Nanobody design against a Streptomyces cold shock domain

The target is a cold shock domain-containing protein from Streptomyces.

Target sequence: MPNTRTTSGTVLWRSPRGEFGLITPDGDGQPDLFVHRCDMATEPGAGQPAEGDAVVYELCDSARGPWARNVRKRD

Starting nanobody, numbered sequentially along the chain: QVQLQESGGGLVQPGGSLRLSCIASGRTSSLELMGWFRQVPGKERTFVSGIYTSDDDTYYVNSVKGRFTISRDRAKNTVYLQMNSLKPEDTAVYYCAALDGEFNYAYWGQGTQVTVSS

Modelled complex:
Amino acid sequence: MPNTRTTSGTVLWRSPRGEFGLITPDGDGQPDLFVHRCDMATEPGAGQPAEGDAVVYELCDSARGPWARNVRKRD
Amino acid sequence: QVQLQESGGGLVQPGGSLRLSCIASGRTSSLELMGWFRQVPGKERTFVSGIYTSDDDTYYVNSVKGRFTISRDRAKNTVYLQMNSLKPEDTAVYYCAALDGEFNYAYWGQGTQVTVSS
């Protein structure tokens, strides 16, 4: 069983140089999640997620707290 | 492990000025971007300004360009936001943020209230 869970949220912000983003998870009281550009998917014809896009992602645990990978636009 | 502490918020008249400070402590060497977000009740946090630690290059949201200036004091691990020509729409809680690309994490301060009102 993988130690991650697929869940959903919205891209809150992309950094000025595009290397980082923040995701607001769907659901009450969830902290915003850091994401590196390398963990954002680029789909043919769709590009990477932008501010305001609804996304799905894999929630990963670490010693510092949760973060997001495989972030992709939700249809 | 980084701790951020903001100060400098308050009540000011339109056209006035405030200077926000954010002191970073702890393991700050891997921080790549420091800056400010703001939040109005009932709305999402929004980016205001940021400074990249490698080259001190600065960025601003369009609505504050020419009025706000971000800077930092490397010796004190402190980031400043000089806010001039304040408008009622600048009223918000201002949060310091520090983004760490090595550890994939964003650190936040507790926020400082800025209120621009007659």

All structures and binding effects here are computed predictions, not measurements.

The first variant, Y52F+F103S+A106V, ranks worse than the start, which remains the running best. In CDR2, Tyr52 lies against the target's Arg17 and hydrogen-bonds to its backbone, while in CDR3 Phe103 rests on target Arg64. The swaps remove a hydroxyl and a ring that may support these contacts, but the variant has no reliable pose to check.

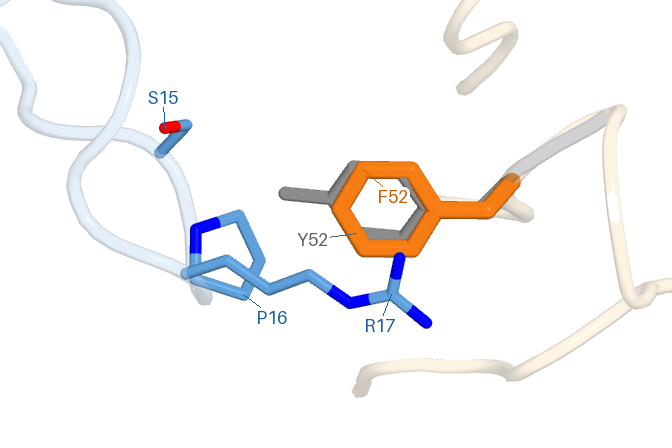
Y52F near target Pro16 and Arg17, overlaid on the earlier pose, with the old side chain gray, the new one orange and target residues blue. Here and below, any dashes link polar atoms that lie close in one sampled model; the text counts only contacts that most of the models share.

L33I+E102Y+Y105K ranks better and becomes the running best. In CDR3, Glu102 has no steady partner, whereas Tyr102 lies against target Arg64 and hydrogen-bonds to it, a plausible gain since aromatic rings pair well with arginine. Lys105 gives up the old tyrosine's contact with that arginine, and in CDR1 position 33 moves from the target's Trp13 to Phe20.

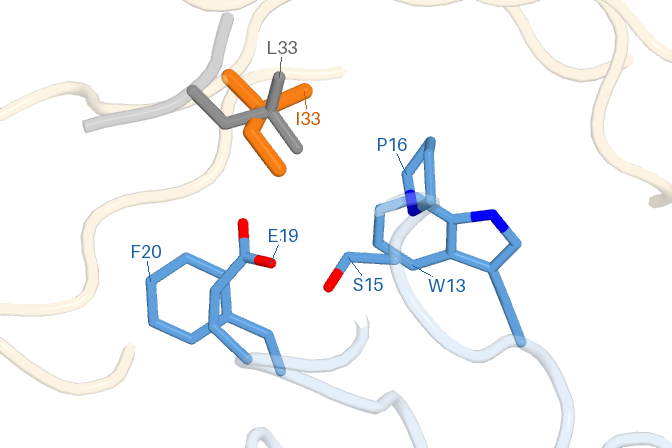
L33I beside target Trp13 and Phe20.

Y52V+D57E+K105R ranks far better and is carried forward. Small Val52 gives up the tyrosine's contacts with target Pro16, Arg17 and Glu19, while Glu57 keeps the salt bridge to Arg17. Arg105 reaches the target's Pro31, where lysine only grazed Phe34. The binder's Glu32 also gains a hydrogen bond to target His36, and Ile33 gains Phe34. Less bulk at 52 may let the binder settle closer to the target's strands, though no swap is tested alone.

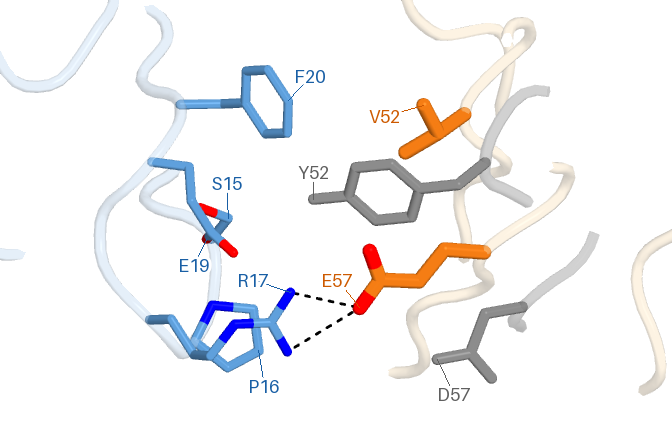
Y52V and D57E near target Pro16, Arg17, Glu19 and Phe20.

With L99V+Y102A+N104T, the design ranks far worse and has no dependable pose. In the running best, CDR3's Leu99 touches target Trp13, Leu22 and Phe34, Tyr102 meets Arg64, and Asn104 lies against Trp67 while pairing its backbone with Phe34. Disturbing all of these together probably leaves the loop poorly anchored.

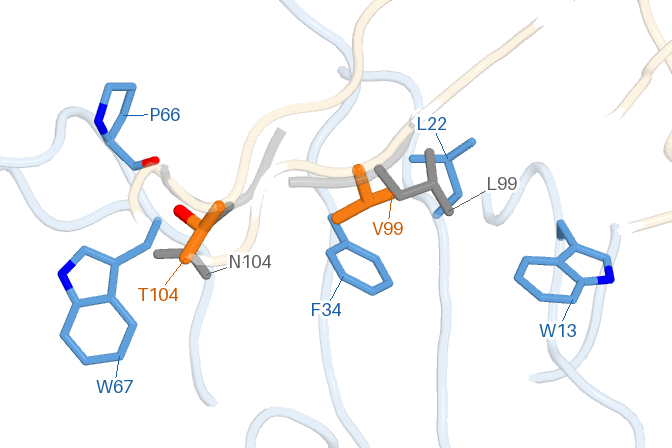
N104T and L99V overlaid on the earlier pose, near target Trp13, Leu22, Phe34 and Trp67.

E32K+Y59N+R105Y also ranks far worse, and the binder docks differently. Reversing the charge at 32 goes with losing the hydrogen bond to target His36. In CDR2, Tyr59 spans the target's Trp13, Ser15, Pro16 and Phe20, but the smaller asparagine keeps only Trp13. Tyr105 leaves target Pro31 for Arg64 and Trp67.

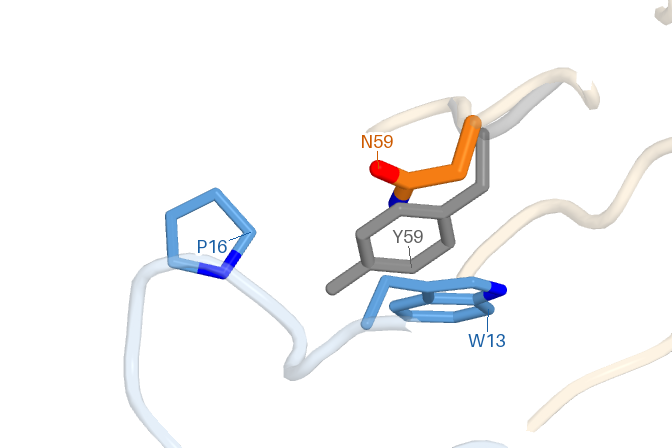
Y59N near target Trp13 and Pro16, with the old binder overlaid on the new pose.

The variant E32G+L99V+D100Y+R105N ranks far worse. In its altered pose, Gly32 has no side chain to offer target His36, Val99 loses Trp13 and Leu22, and Asn105 moves from Pro31 to Arg64. The ring added at binder position 100 hardly touches the target, so it seems to offer little compensation.

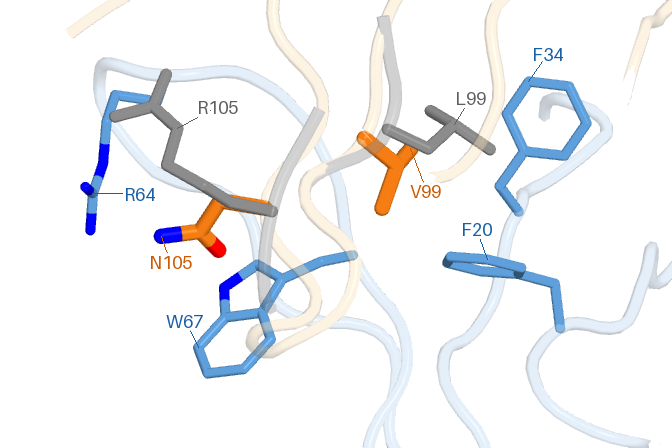
L99V and R105N near target Phe20, Phe34, Arg64 and Trp67, with the old binder overlaid on the new pose.

L99V+D100P+F103V ranks far worse. Valine, a carbon shorter than leucine, keeps only target Phe34 among the partners of position 99, and binder Glu32 loses His36. Val103 still touches target Arg64, and CDR3 gains backbone hydrogen bonds to it, but these apparently cannot replace the hydrophobic contacts.

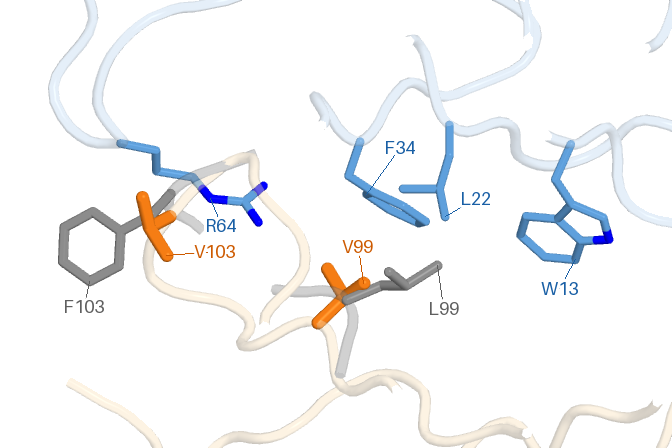
L99V and F103V with target Trp13, Leu22, Phe34 and Arg64.

Y59S+Y102F+F103W ranks far worse too. Both new CDR3 rings still meet target Arg64, whereas Ser59 retains only Pro16 from the tyrosine's broad footprint. That loss is the likeliest cause, although framework Phe37 also parts from target Leu22.

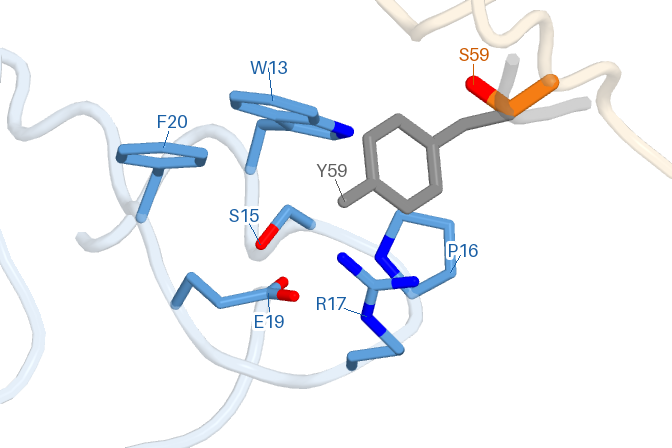
Y59S near target Trp13, Ser15, Pro16 and Phe20.

For I33V+T53L+E57D+Y102E, the ranking is worse. Ile33 touches the target's Trp13, Phe20 and Phe34, but the shorter valine reaches only Phe20. Asp57 keeps the salt bridge to target Arg17, Glu102 forms one with Arg64, and position 53 stays out of contact. The added charge pair does not appear to offset the thinner packing.

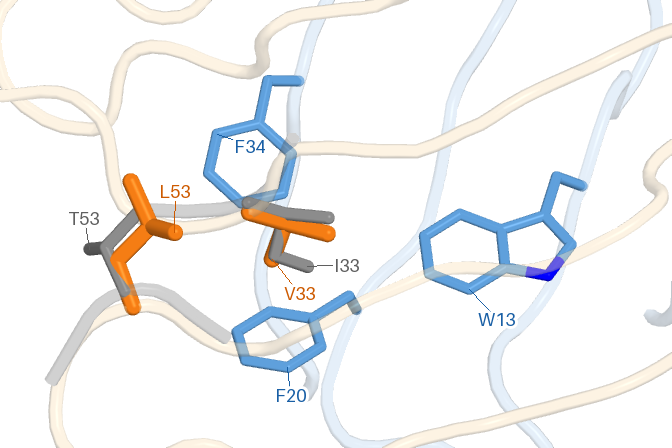
I33V and T53L, shown with target Trp13, Phe20 and Phe34.

I33F+V52M+L99Y+Y102D ranks far worse, with a shifted pose. Phe33 keeps the isoleucine's partners and Met52 adds contacts, but Tyr99 loses target Trp13 and Leu22, and Asp102 loses Arg64. The larger side chains may push the binder out of register, so extra hydrophobic bulk need not mean a better fit.

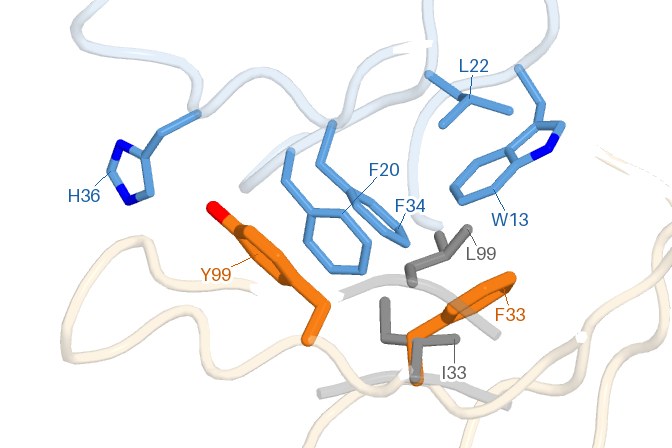
I33F and L99Y among target Trp13, Phe20, Leu22 and Phe34.

I33Y+Y102E+N104D ranks far worse and yields no trustworthy pose. It brings a large polar ring to the target's aromatic patch, removes a ring from target Arg64, and places a charge where binder Asn104 meets target Trp67. Any of these could be responsible.

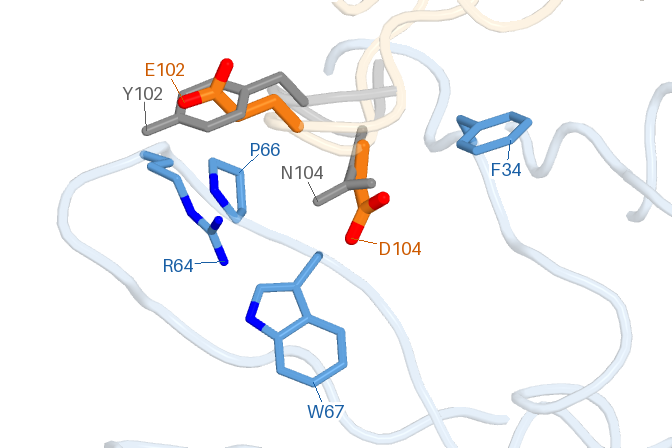
N104D and Y102E overlaid on the earlier pose, near target Phe34, Arg64 and Trp67.

Next, Y59F+F103Y+A106G ranks far worse. Phe59 lacks only the hydroxyl, yet keeps just target Pro16, suggesting that a ring alone is insufficient there. In CDR3, Gly106 preserves the backbone hydrogen bond to target Asp32 but loses alanine's contact with Leu22. Tyr103 meets target Arg64 as phenylalanine does.

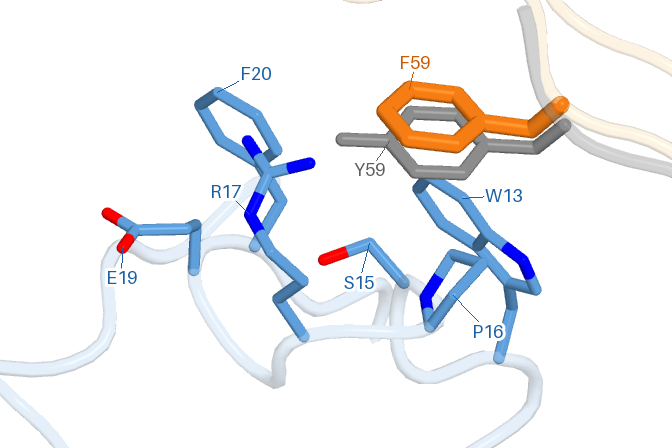
Y59F beside target Trp13, Ser15, Pro16 and Phe20.

D100L+G101N+Y102H+R105Q ranks far worse. Positions 100 and 101 remain at the fringe of the interface, and His102 stays on target Arg64. Gln105 only brushes target Pro31 and its neighbors, and binder Ala106 loses its backbone bond to target Asp32. CDR3 seems to loosen along this edge.

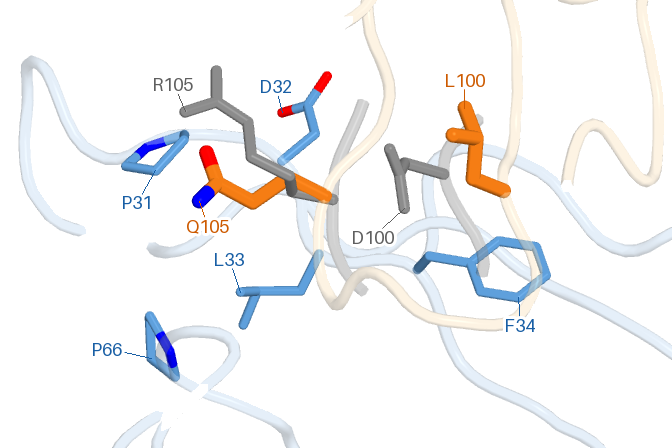
R105Q and D100L near target Pro31, Asp32 and Phe34.

L99W+F103N+R105P ranks far worse and binds in another modelled orientation. Bulky Trp99 leaves target Trp13 and Leu22 for Phe20, Val35 and His36, keeping Phe34. Asn103 leaves target Arg64, and Pro105 moves there from Pro31. Tryptophan may be too large for the leucine's site, and proline may reshape the loop.

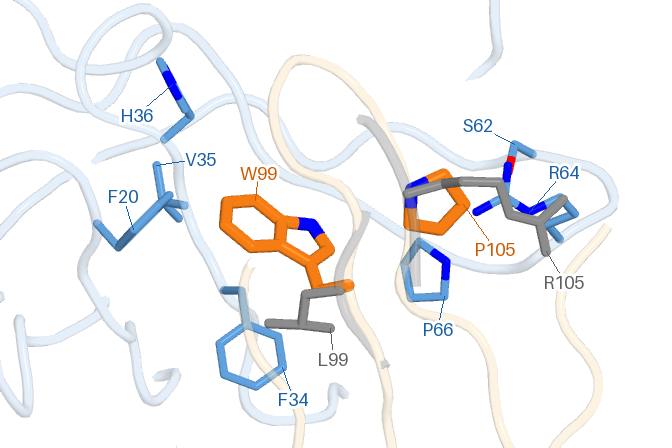
L99W and R105P near target Phe20, Phe34, His36 and Arg64, with the old binder overlaid on the new pose.

The conservative set I33V+E57D+F103L ranks worse. Asp57 and Leu103 keep their respective target partners, Arg17 and Arg64, while Val33 again loses Trp13 and Phe34. The repeated pattern suggests that isoleucine's extra carbon matters, though both of these valine variants also carry E57D.

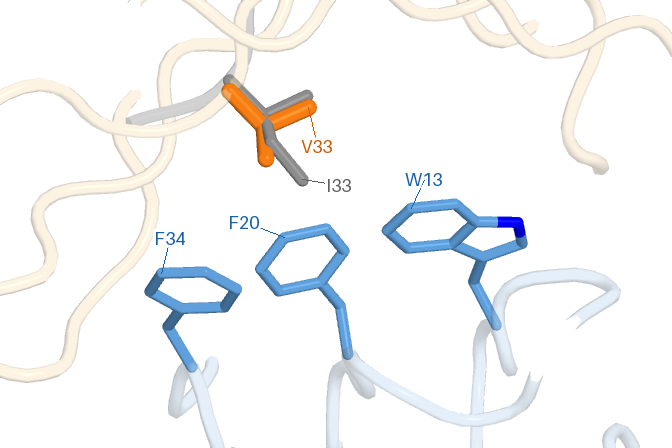
I33V with target Trp13, Phe20 and Phe34.

With D100F+Y102F+R105K, the design ranks far worse. Phe100 scarcely meets the target, and Phe102 stays on its Arg64. Lys105 keeps the positive charge but loses target Pro31, and binder Ala106 loses Leu22. Arginine's reach and flat end may therefore matter more than charge alone.

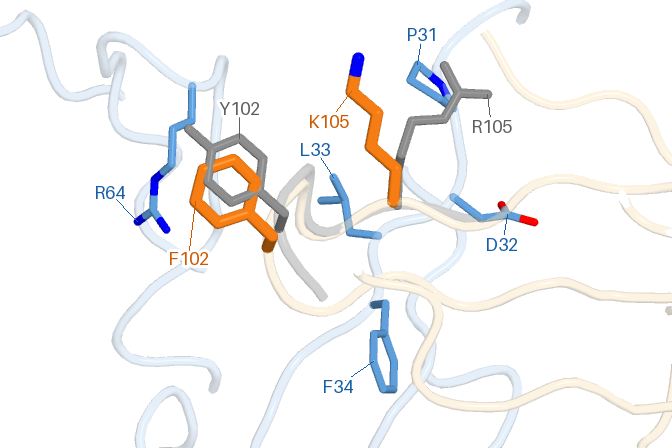
R105K and Y102F near target Pro31, Asp32, Phe34 and Arg64.

I33V+D100N+R105Y ranks far worse. Val33 once more touches only target Phe20, but Tyr105 keeps the target's Pro31 and adds its Leu33 and Pro66, while Asn100 stays peripheral. The contacts do not fully explain so large a drop; the charges removed at 100 and 105 may matter.

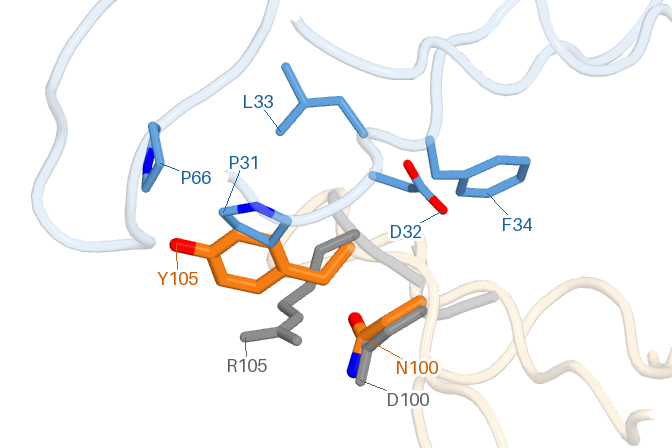
R105Y and D100N near target Pro31, Leu33, Phe34 and Pro66.

E32D+L99M+Y102F+R105G ranks far worse. The pose changes, with the shorter Asp32 of the binder missing target His36, and Met99 losing Trp13 and Leu22. Phe102 has no steady partner and Gly105 leaves target Pro31. Even chemically similar replacements may fail to preserve the fit.

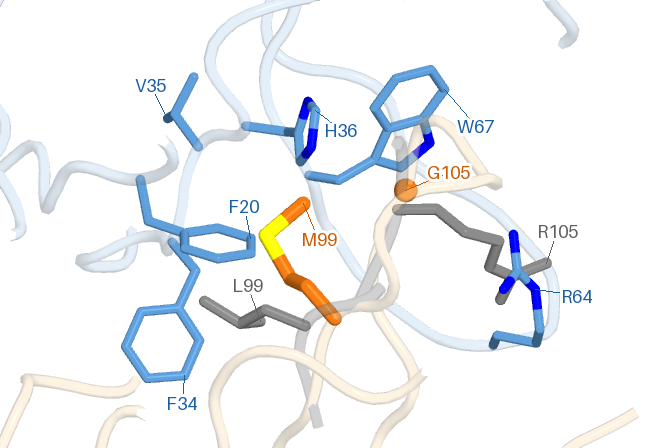
L99M and R105G near target Phe20, Phe34, His36 and Arg64, with the old binder overlaid on the new pose.

S30G+L31V+T53L+F103Y ranks better and becomes the running best. Positions 30 and 31 in CDR1 and 53 in CDR2 have no steady target contact before or after, and Tyr103 rests on target Arg64 as phenylalanine does. The contacts do not explain the gain, which might come from loop shape.

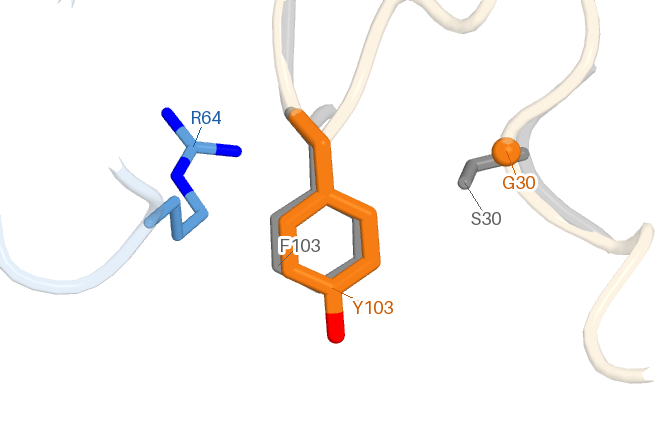
F103Y and S30G, shown with target Arg64.

This variant is the best overall. It ranks far better than the start, has a confidently predicted interface, and carries S30G+L31V+L33I+Y52V+T53L+D57E+E102Y+F103Y+Y105R.

Final sequence: QVQLQESGGGLVQPGGSLRLSCIASGRTSGVEIMGWFRQVPGKERTFVSGIVLSDDETYYVNSVKGRFTISRDRAKNTVYLQMNSLKPEDTAVYYCAALDGYYNRAYWGQGTQVTVSS

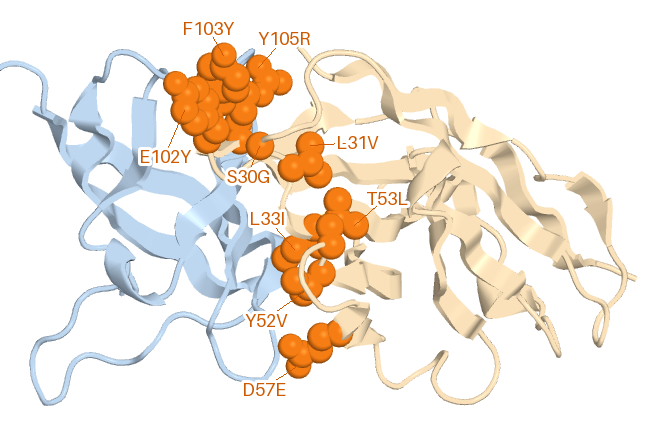
The final complex, with the target pale blue, the binder pale orange and side chains that differ from the start as orange spheres.

The predictions favor a binder that covers the target's Trp13, Phe20, Leu22 and Phe34 with closely fitted hydrophobic side chains. That means Ile33 and Leu99, backed by framework Phe37, Phe47 and Trp108, with a small Val52 and a full tyrosine at 59 over target Trp13, Ser15 and Pro16.

Around this patch, they favor binder Glu32 facing target His36, an acid at 57 for Arg17, and tyrosines at 102 and 103 against Arg64. Binder Asn104 and Ala106 pair their backbones with target Phe34 and Asp32, and Arg105 between them reaches Pro31.

The predictions disfavor smaller or larger side chains at binder positions 33 and 99, replacing Glu32, Tyr59 or Arg105, and adding bulk at 100, where it gains little contact. Because every variant combines swaps, these preferences are inferences: T53L and F103Y each appear both in a variant that ranks worse and in the best design.